Engineer: The target is an EthD domain-containing protein from Flavobacteriaceae, possibly just one domain of it, with this sequence: MVKYLTFAKRKDGMSHEDFAHYYANQHTPLCVELLPILKKCTIRRNFLLGNQIIYPQDFSGELEYDVVTESIWSDPKDFNQFLEDINNTEIQAKINEDEKNLFKPGSIRVVMVEVSEHKNE

The starting minibinder is: GPSFRLIMLELPYTFYEKSYKDNKQALKDNGDKGSKEYKELKAEIKELKKKLKKTKKEIKEEKQ

The predicted pose of the binder on its target:
Amino acid sequence: MVKYLTFAKRKDGMSHEDFAHYYANQHTPLCVELLPILKKCTIRRNFLLGNQIIYPQDFSGELEYDVVTESIWSDPKDFNQFLEDINNTEIQAKINEDEKNLFKPGSIRVVMVEVSEHKNE
Amino acid sequence: GPSFRLIMLELPYTFYEKSYKDNKQALKDNGDKGSKEYKELKAEIKELKKKLKKTKKEIKEEKQ
């Protein structure tokens, strides 16, 4: 299994609702169209509800991110194929241009994770 | 912050580097140098080394 997280902030002037809708219905479908191997990836977009911060209750700042997207490849061979397919500068340019429609410039962070799971029964 | 091109180079580089280190350790743990498994590990390490070299060069070029 290969898993990584993508942290991003919405572009200035975009509502949370428009951001979530664009990401789910425009950006991700474009990426899948350009890179069909992404059909093998489990993509979970976790939109942070900045108006529903549970702790601390006196939080007065803005959250650093609006979304944490999980990308999960159950078969590492499919992730290797993704790395080969995305090594196309025309595809990268098209994805990069579309990112300008929803993400704040310079906000994207991508981090590889090791999963530790605790199953309580 | 980093360009999208740079992110699309750093992600595979990180994966290849981890895979290289893991396979080098697996090779050290395999005592049967004539086995199919040992030969496959050596071939994979060689391929990962090529990918690391190529990707590092592209990262350097992107940063100028």

Analyst: All structures and outcomes here are computed rather than measured, so any verdict on binding is a prediction from a modelled interface.

Engineer: The first step swaps R5->Q and K18->A in the binder's first helix. What happens?

Analyst: The modelled interface deteriorates. Both swaps remove a positive charge, but neither design can be placed reliably on the target, so no contacts explain the difference. The starting design remains the parent, the best so far, on which the next step builds.

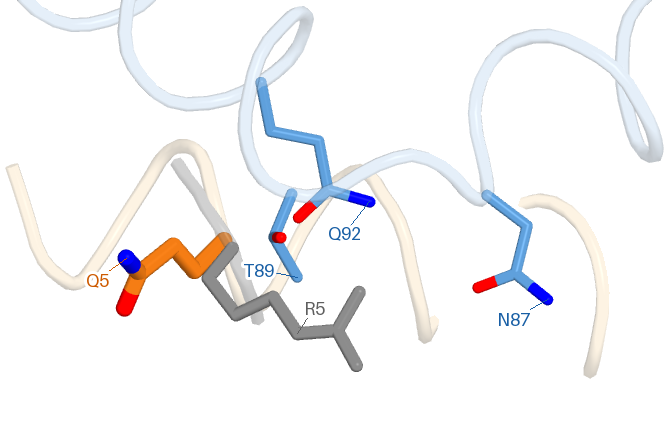
Binder swap R5->Q with target N87, T89 and Q92; in close-ups the old side chain is gray, the new one orange and target residues blue. Throughout, dashed lines are the polar contacts of just the one model drawn; the text goes by what most predictions agree on, which may be fewer bonds.

Engineer: What about S3->T, P12->A and E47->D?

Analyst: The predicted effect is strongly positive, and all three swaps carry forward into a new parent. The binder now has a defined position. A12 rests against target L83, T3 in the opening loop grazes target N96, and D47 in the second helix makes no lasting contact. Proline lacks a backbone NH and disrupts helices, whereas alanine favors them, so P12->A plausibly steadies the first helix. That is an inference, since the swaps arrive together.

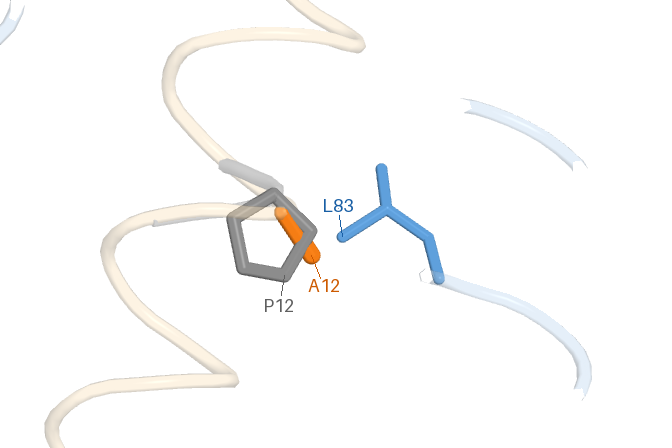
Binder swap P12->A with target L83.

Engineer: How do F15->D and K54->F fare?

Analyst: They score far below the parent. Binder F15, in the first helix, lies against target V2, F79, N80 and L83, while K54 in the second only brushes target N87. After the swaps, the binder's placement is uncertain. Putting a charged aspartate on that mostly hydrophobic patch is the likelier cause, though K54->F may contribute.

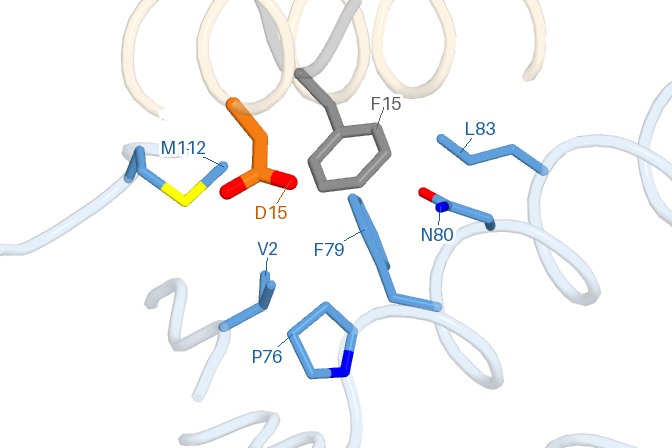
Binder swap F15->D with target V2, P76, F79, N80, L83 and M112.

Engineer: And T3->P, F4->G and R5->L, where the first helix begins?

Analyst: The modelled interface deteriorates sharply, and no dependable arrangement remains. In the parent, binder F4 nestles among target I86, Q92, I95, N96 and E99, with a backbone hydrogen bond to N96. Binder R5 lies along target Q92 and hydrogen-bonds to it. Glycine removes the ring, leucine cannot make that side-chain bond, and proline restricts the backbone where T3 grazes target N96. Any of these could matter.

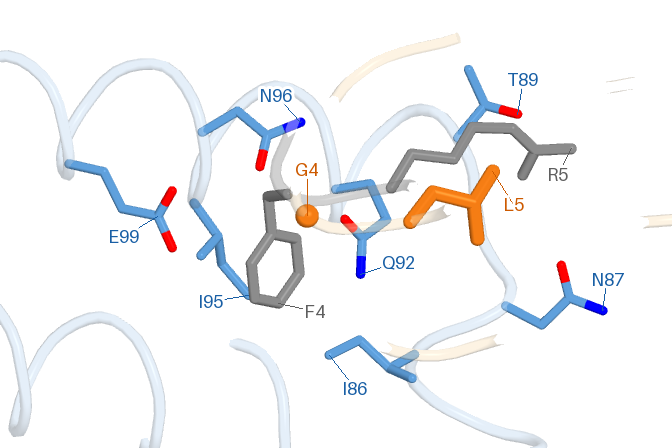
Binder swaps F4->G and R5->L with target I86, N87, T89, Q92, I95, N96 and E99.

Engineer: What comes of F15->N with K54->R?

Analyst: The predicted effect is strongly negative. Binder N15 still meets target F79 and L83 and hydrogen-bonds to N80, but no longer reaches V2. Target L83 gains contact with binder L11 and loses it with Y16, while R54 gives up the faint touch on target N87. The new hydrogen bond seems a poor substitute for a broad nonpolar ring.

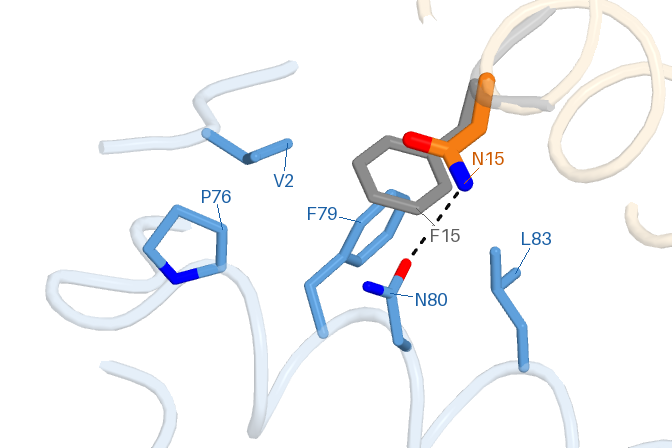
Binder swap F15->N with target V2, P76, F79, N80 and L83.

Engineer: Suppose the swaps are G1->W, F15->Y and Y16->L.

Analyst: That design scores below the parent. At the binder's tip, W1 settles against target P105 and G106, where glycine only skimmed G106. However, binder Y15 keeps target V2 and F79 while losing N80 and L83, and L16 loses the tyrosine's contact with L83. Uncovering that hydrophobic leucine may cost more than the tip gains.

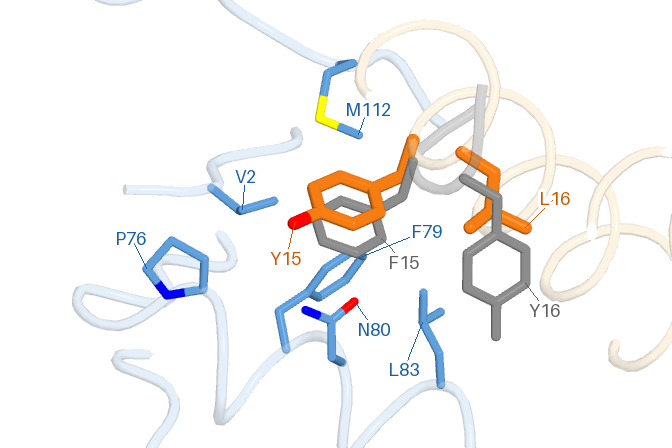
Binder swaps F15->Y and Y16->L with target V2, P76, F79, N80, L83 and M112.

Engineer: What do F4->Y and E58->R do?

Analyst: Their predicted effect is negative. Binder Y4 keeps most of the phenylalanine's contacts, including the backbone bond to target N96, but loses target I86. In the second helix, R58 hydrogen-bonds to target N87, which the glutamate hardly reached. The added hydroxyl may seat the ring less well, although the charge reversal at 58 could also play a part.

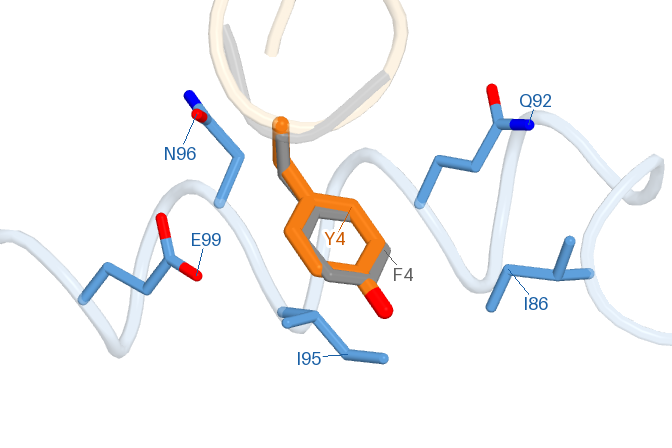
Binder swap F4->Y with target I86, Q92, I95, N96 and E99.

Engineer: How about T3->E, L11->I and T14->V?

Analyst: With those, the modelled interface deteriorates. Binder L11, in the first helix, touches target Y4 and F79; isoleucine keeps F79 but trades Y4 for V110. Binder E3 only skims target N96, G106 and I108, and V14 grazes target M112 as threonine did. Isoleucine branches closer to the backbone than leucine, so shape may matter at 11, though that swap isn't isolated.

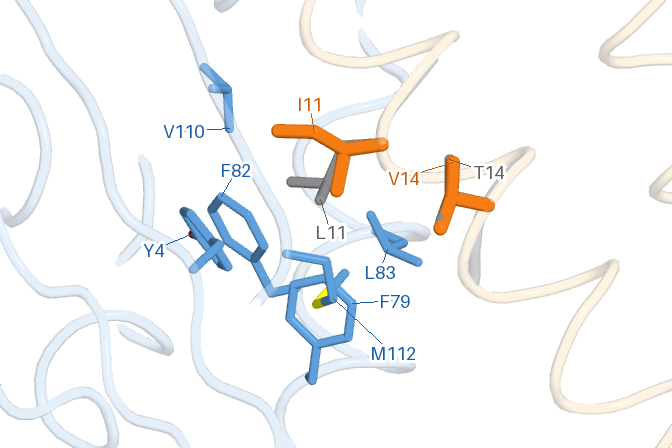
Binder swaps L11->I and T14->V with target Y4, F79, F82, L83, V110 and M112.

Engineer: And F4->Y paired with I7->D?

Analyst: The result falls far below the parent, with no trustworthy placement. Binder I7, in the first helix, normally rests on target I108 and V110, and aspartate brings a charge to those nonpolar side chains. The previous design with F4->Y stayed in place, which points toward I7->D without proving it.

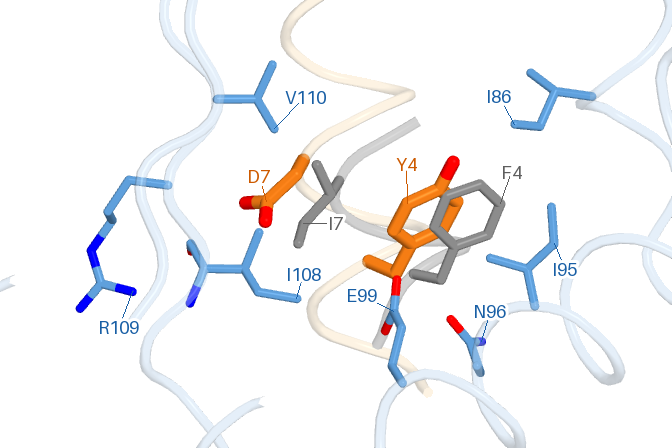
Binder swaps F4->Y and I7->D with target I86, I95, N96, E99, I108, R109 and V110.

Engineer: What follows from L11->F, Y16->V and K51->R?

Analyst: A large deterioration of the modelled interface, leaving the binder's position unresolved. Phenylalanine may crowd the space that binder L11 fills beside target Y4 and F79, and valine may be too short to reach target L83 as Y16 does. Binder K51, in the second helix, forms a salt bridge with target E84; arginine keeps the charge but alters its geometry. Their shares can't be separated.

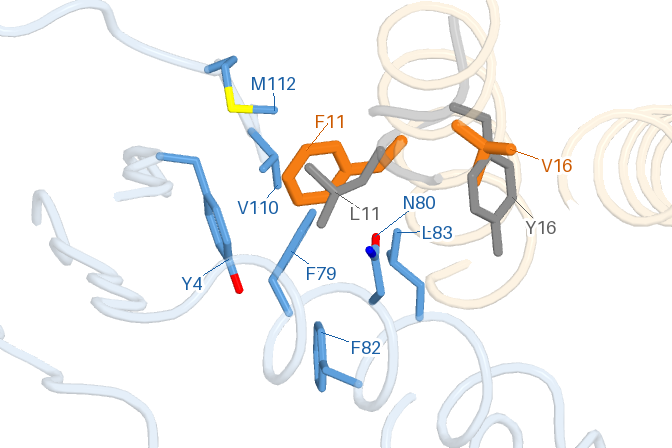
Binder swaps L11->F and Y16->V with target Y4, F79, N80, F82, L83, V110 and M112.

Engineer: Where do F4->S and F15->M land?

Analyst: Far below the parent, again without a reliable arrangement. Serine is too small and polar to replace binder F4 against target I86 and I95. Methionine is hydrophobic, but lacks the flat, rigid face that binder F15 offers target F79 and L83. Losing both rings probably loosens both ends of the contact surface.

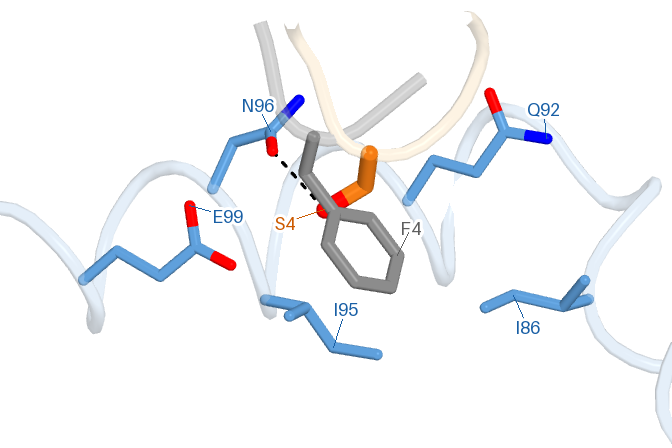
Binder swap F4->S with target I86, Q92, I95, N96 and E99.

Engineer: What about F4->G, F15->H and Y16->Q together?

Analyst: The predicted effect is heavily negative, and the binder has no settled position. Glycine strips away binder F4's side chain, while histidine and glutamine put more polar groups where F15 and Y16 cover target L83. The combined loss of hydrophobic surface is a reasonable explanation.

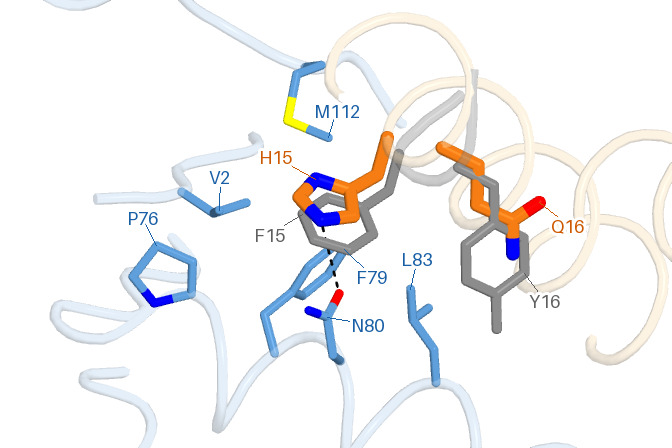
Binder swaps F15->H and Y16->Q with target V2, P76, F79, N80, L83 and M112.

Engineer: And F15->N alongside E58->K?

Analyst: The modelled interface deteriorates greatly. Binder N15 touches target F79 and hydrogen-bonds to N80, but loses V2 and L83. Binder L11 picks up target M112, and K58 brushes target N87 much as glutamate did. F15->N has now scored far below the parent with different peripheral partners, which strengthens the inference that the ring matters.

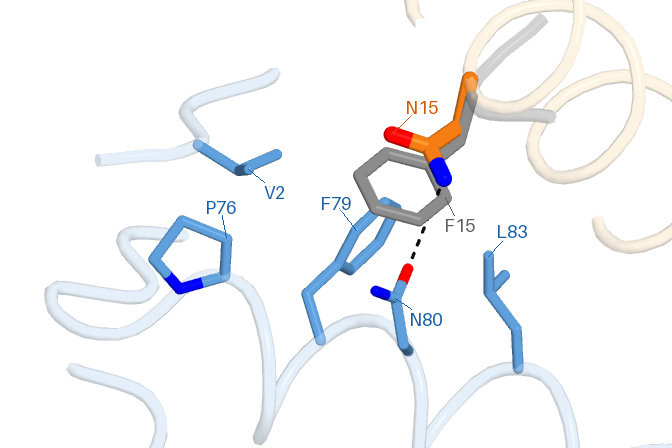
Binder swap F15->N with target V2, P76, F79, N80 and L83.

Engineer: What happens with R5->S and F15->T?

Analyst: They score far below the parent, and the binder shifts. Its T15 retains only a glancing contact with target L83. Binder S5 still touches target Q92 but hydrogen-bonds to N96 instead, and T3 also lies against N96 and bonds to it. Binder F4 loses target Q92 and I95, and its backbone bond moves from N96 to E99. The new polar contacts apparently don't offset the lost packing.

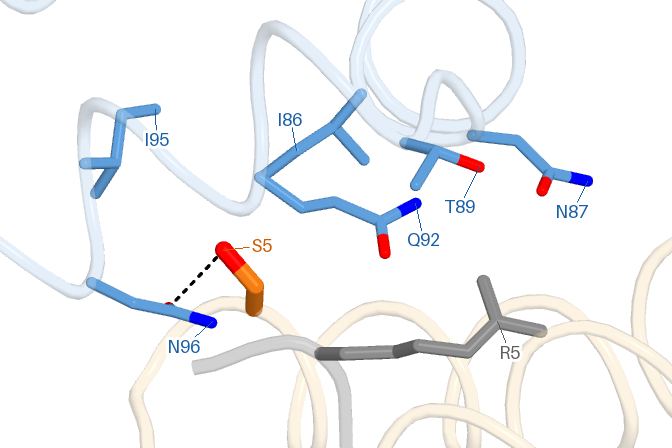
Binder swap R5->S with target I86, N87, T89, Q92, I95 and N96.

Engineer: How do Y16->W and S19->T fare?

Analyst: The modelled interface improves, and both swaps enter the new parent. Binder W16 keeps the contact with target L83 and adds a hydrogen bond to target N80, while L11 extends to target L83 and M112. Position 19, further along the first helix, has no lasting contact before or after. Tryptophan is therefore the likelier contributor, offering a broad ring and an NH donor while F15 stays in place, but T19 could act indirectly.

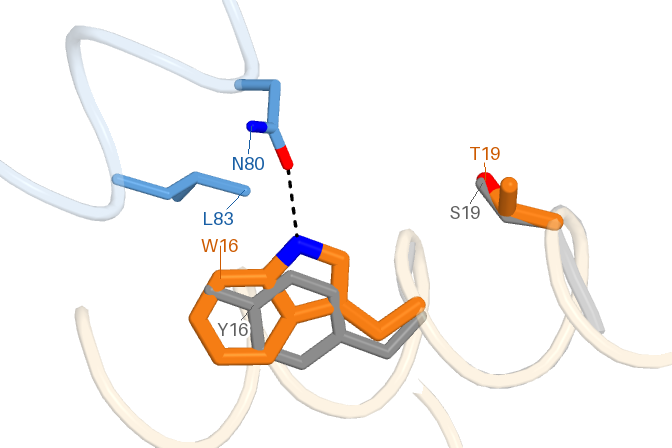
Binder swaps Y16->W and S19->T with target N80 and L83.

Engineer: And P2->A with F4->A?

Analyst: The predicted effect is strongly negative against this parent. Binder A4 keeps the backbone bond to target N96 but loses all the ring's packing, and A2 loses proline's light touch on target G106. Binder M8 trades target F82 for N87, and F15 gains target P76. Since the backbone bond survives, the missing ring is the most plausible cause.

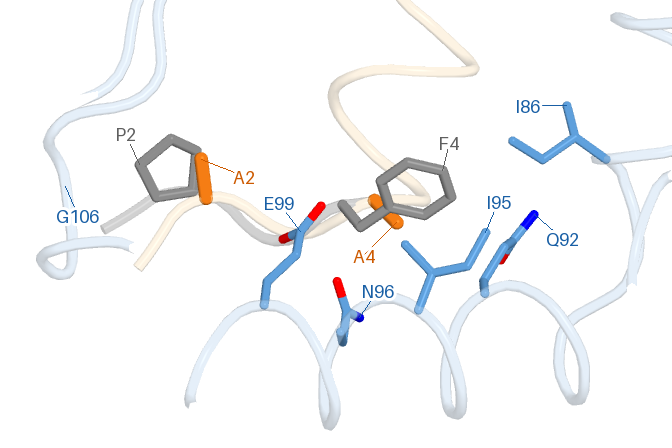
Binder swaps F4->A and P2->A with target I86, Q92, I95, N96, E99 and G106.

Engineer: Which design comes out best overall?

Analyst: The one carrying S3->T, P12->A, E47->D, Y16->W and S19->T. It scores far above the start and has a confidently predicted interface. Its sequence is: GPTFRLIMLELAYTFWEKTYKDNKQALKDNGDKGSKEYKELKAEIKDLKKKLKKTKKEIKEEKQ

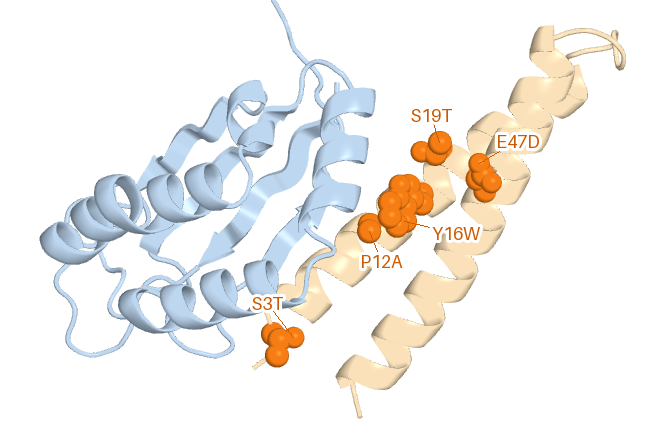
The whole final complex, with the target pale blue, the binder pale orange and side chains that differ from the start as orange spheres.

Engineer: So what does this target want from a binder?

Analyst: The predictions favor a helix with a hydrophobic face and phenylalanine near each end. Binder F4 sits against target I86, Q92, I95, N96 and E99, and F15 against target V2, F79, N80 and L83. Between them, nonpolar side chains fit: I7 on target I108 and V110, M8 on target F82 and I86, L11 on target Y4, F79, L83 and M112, and a small, helix-friendly A12 on target L83.

Polar contacts complement that face: binder W16 bonds to target N80 while covering L83, R5 bonds to target Q92, and K51 pairs with target E84.

The predictions argue against small or polar replacements at binder positions 4 and 15, charge at 7 or 15, and probably proline at 12. Even designs with tyrosine at 4 or 15, or isoleucine at 11, score lower. Because swaps always come in groups, these preferences are inferences, but designs that add a hydrogen bond while giving up hydrophobic packing consistently score below their parent.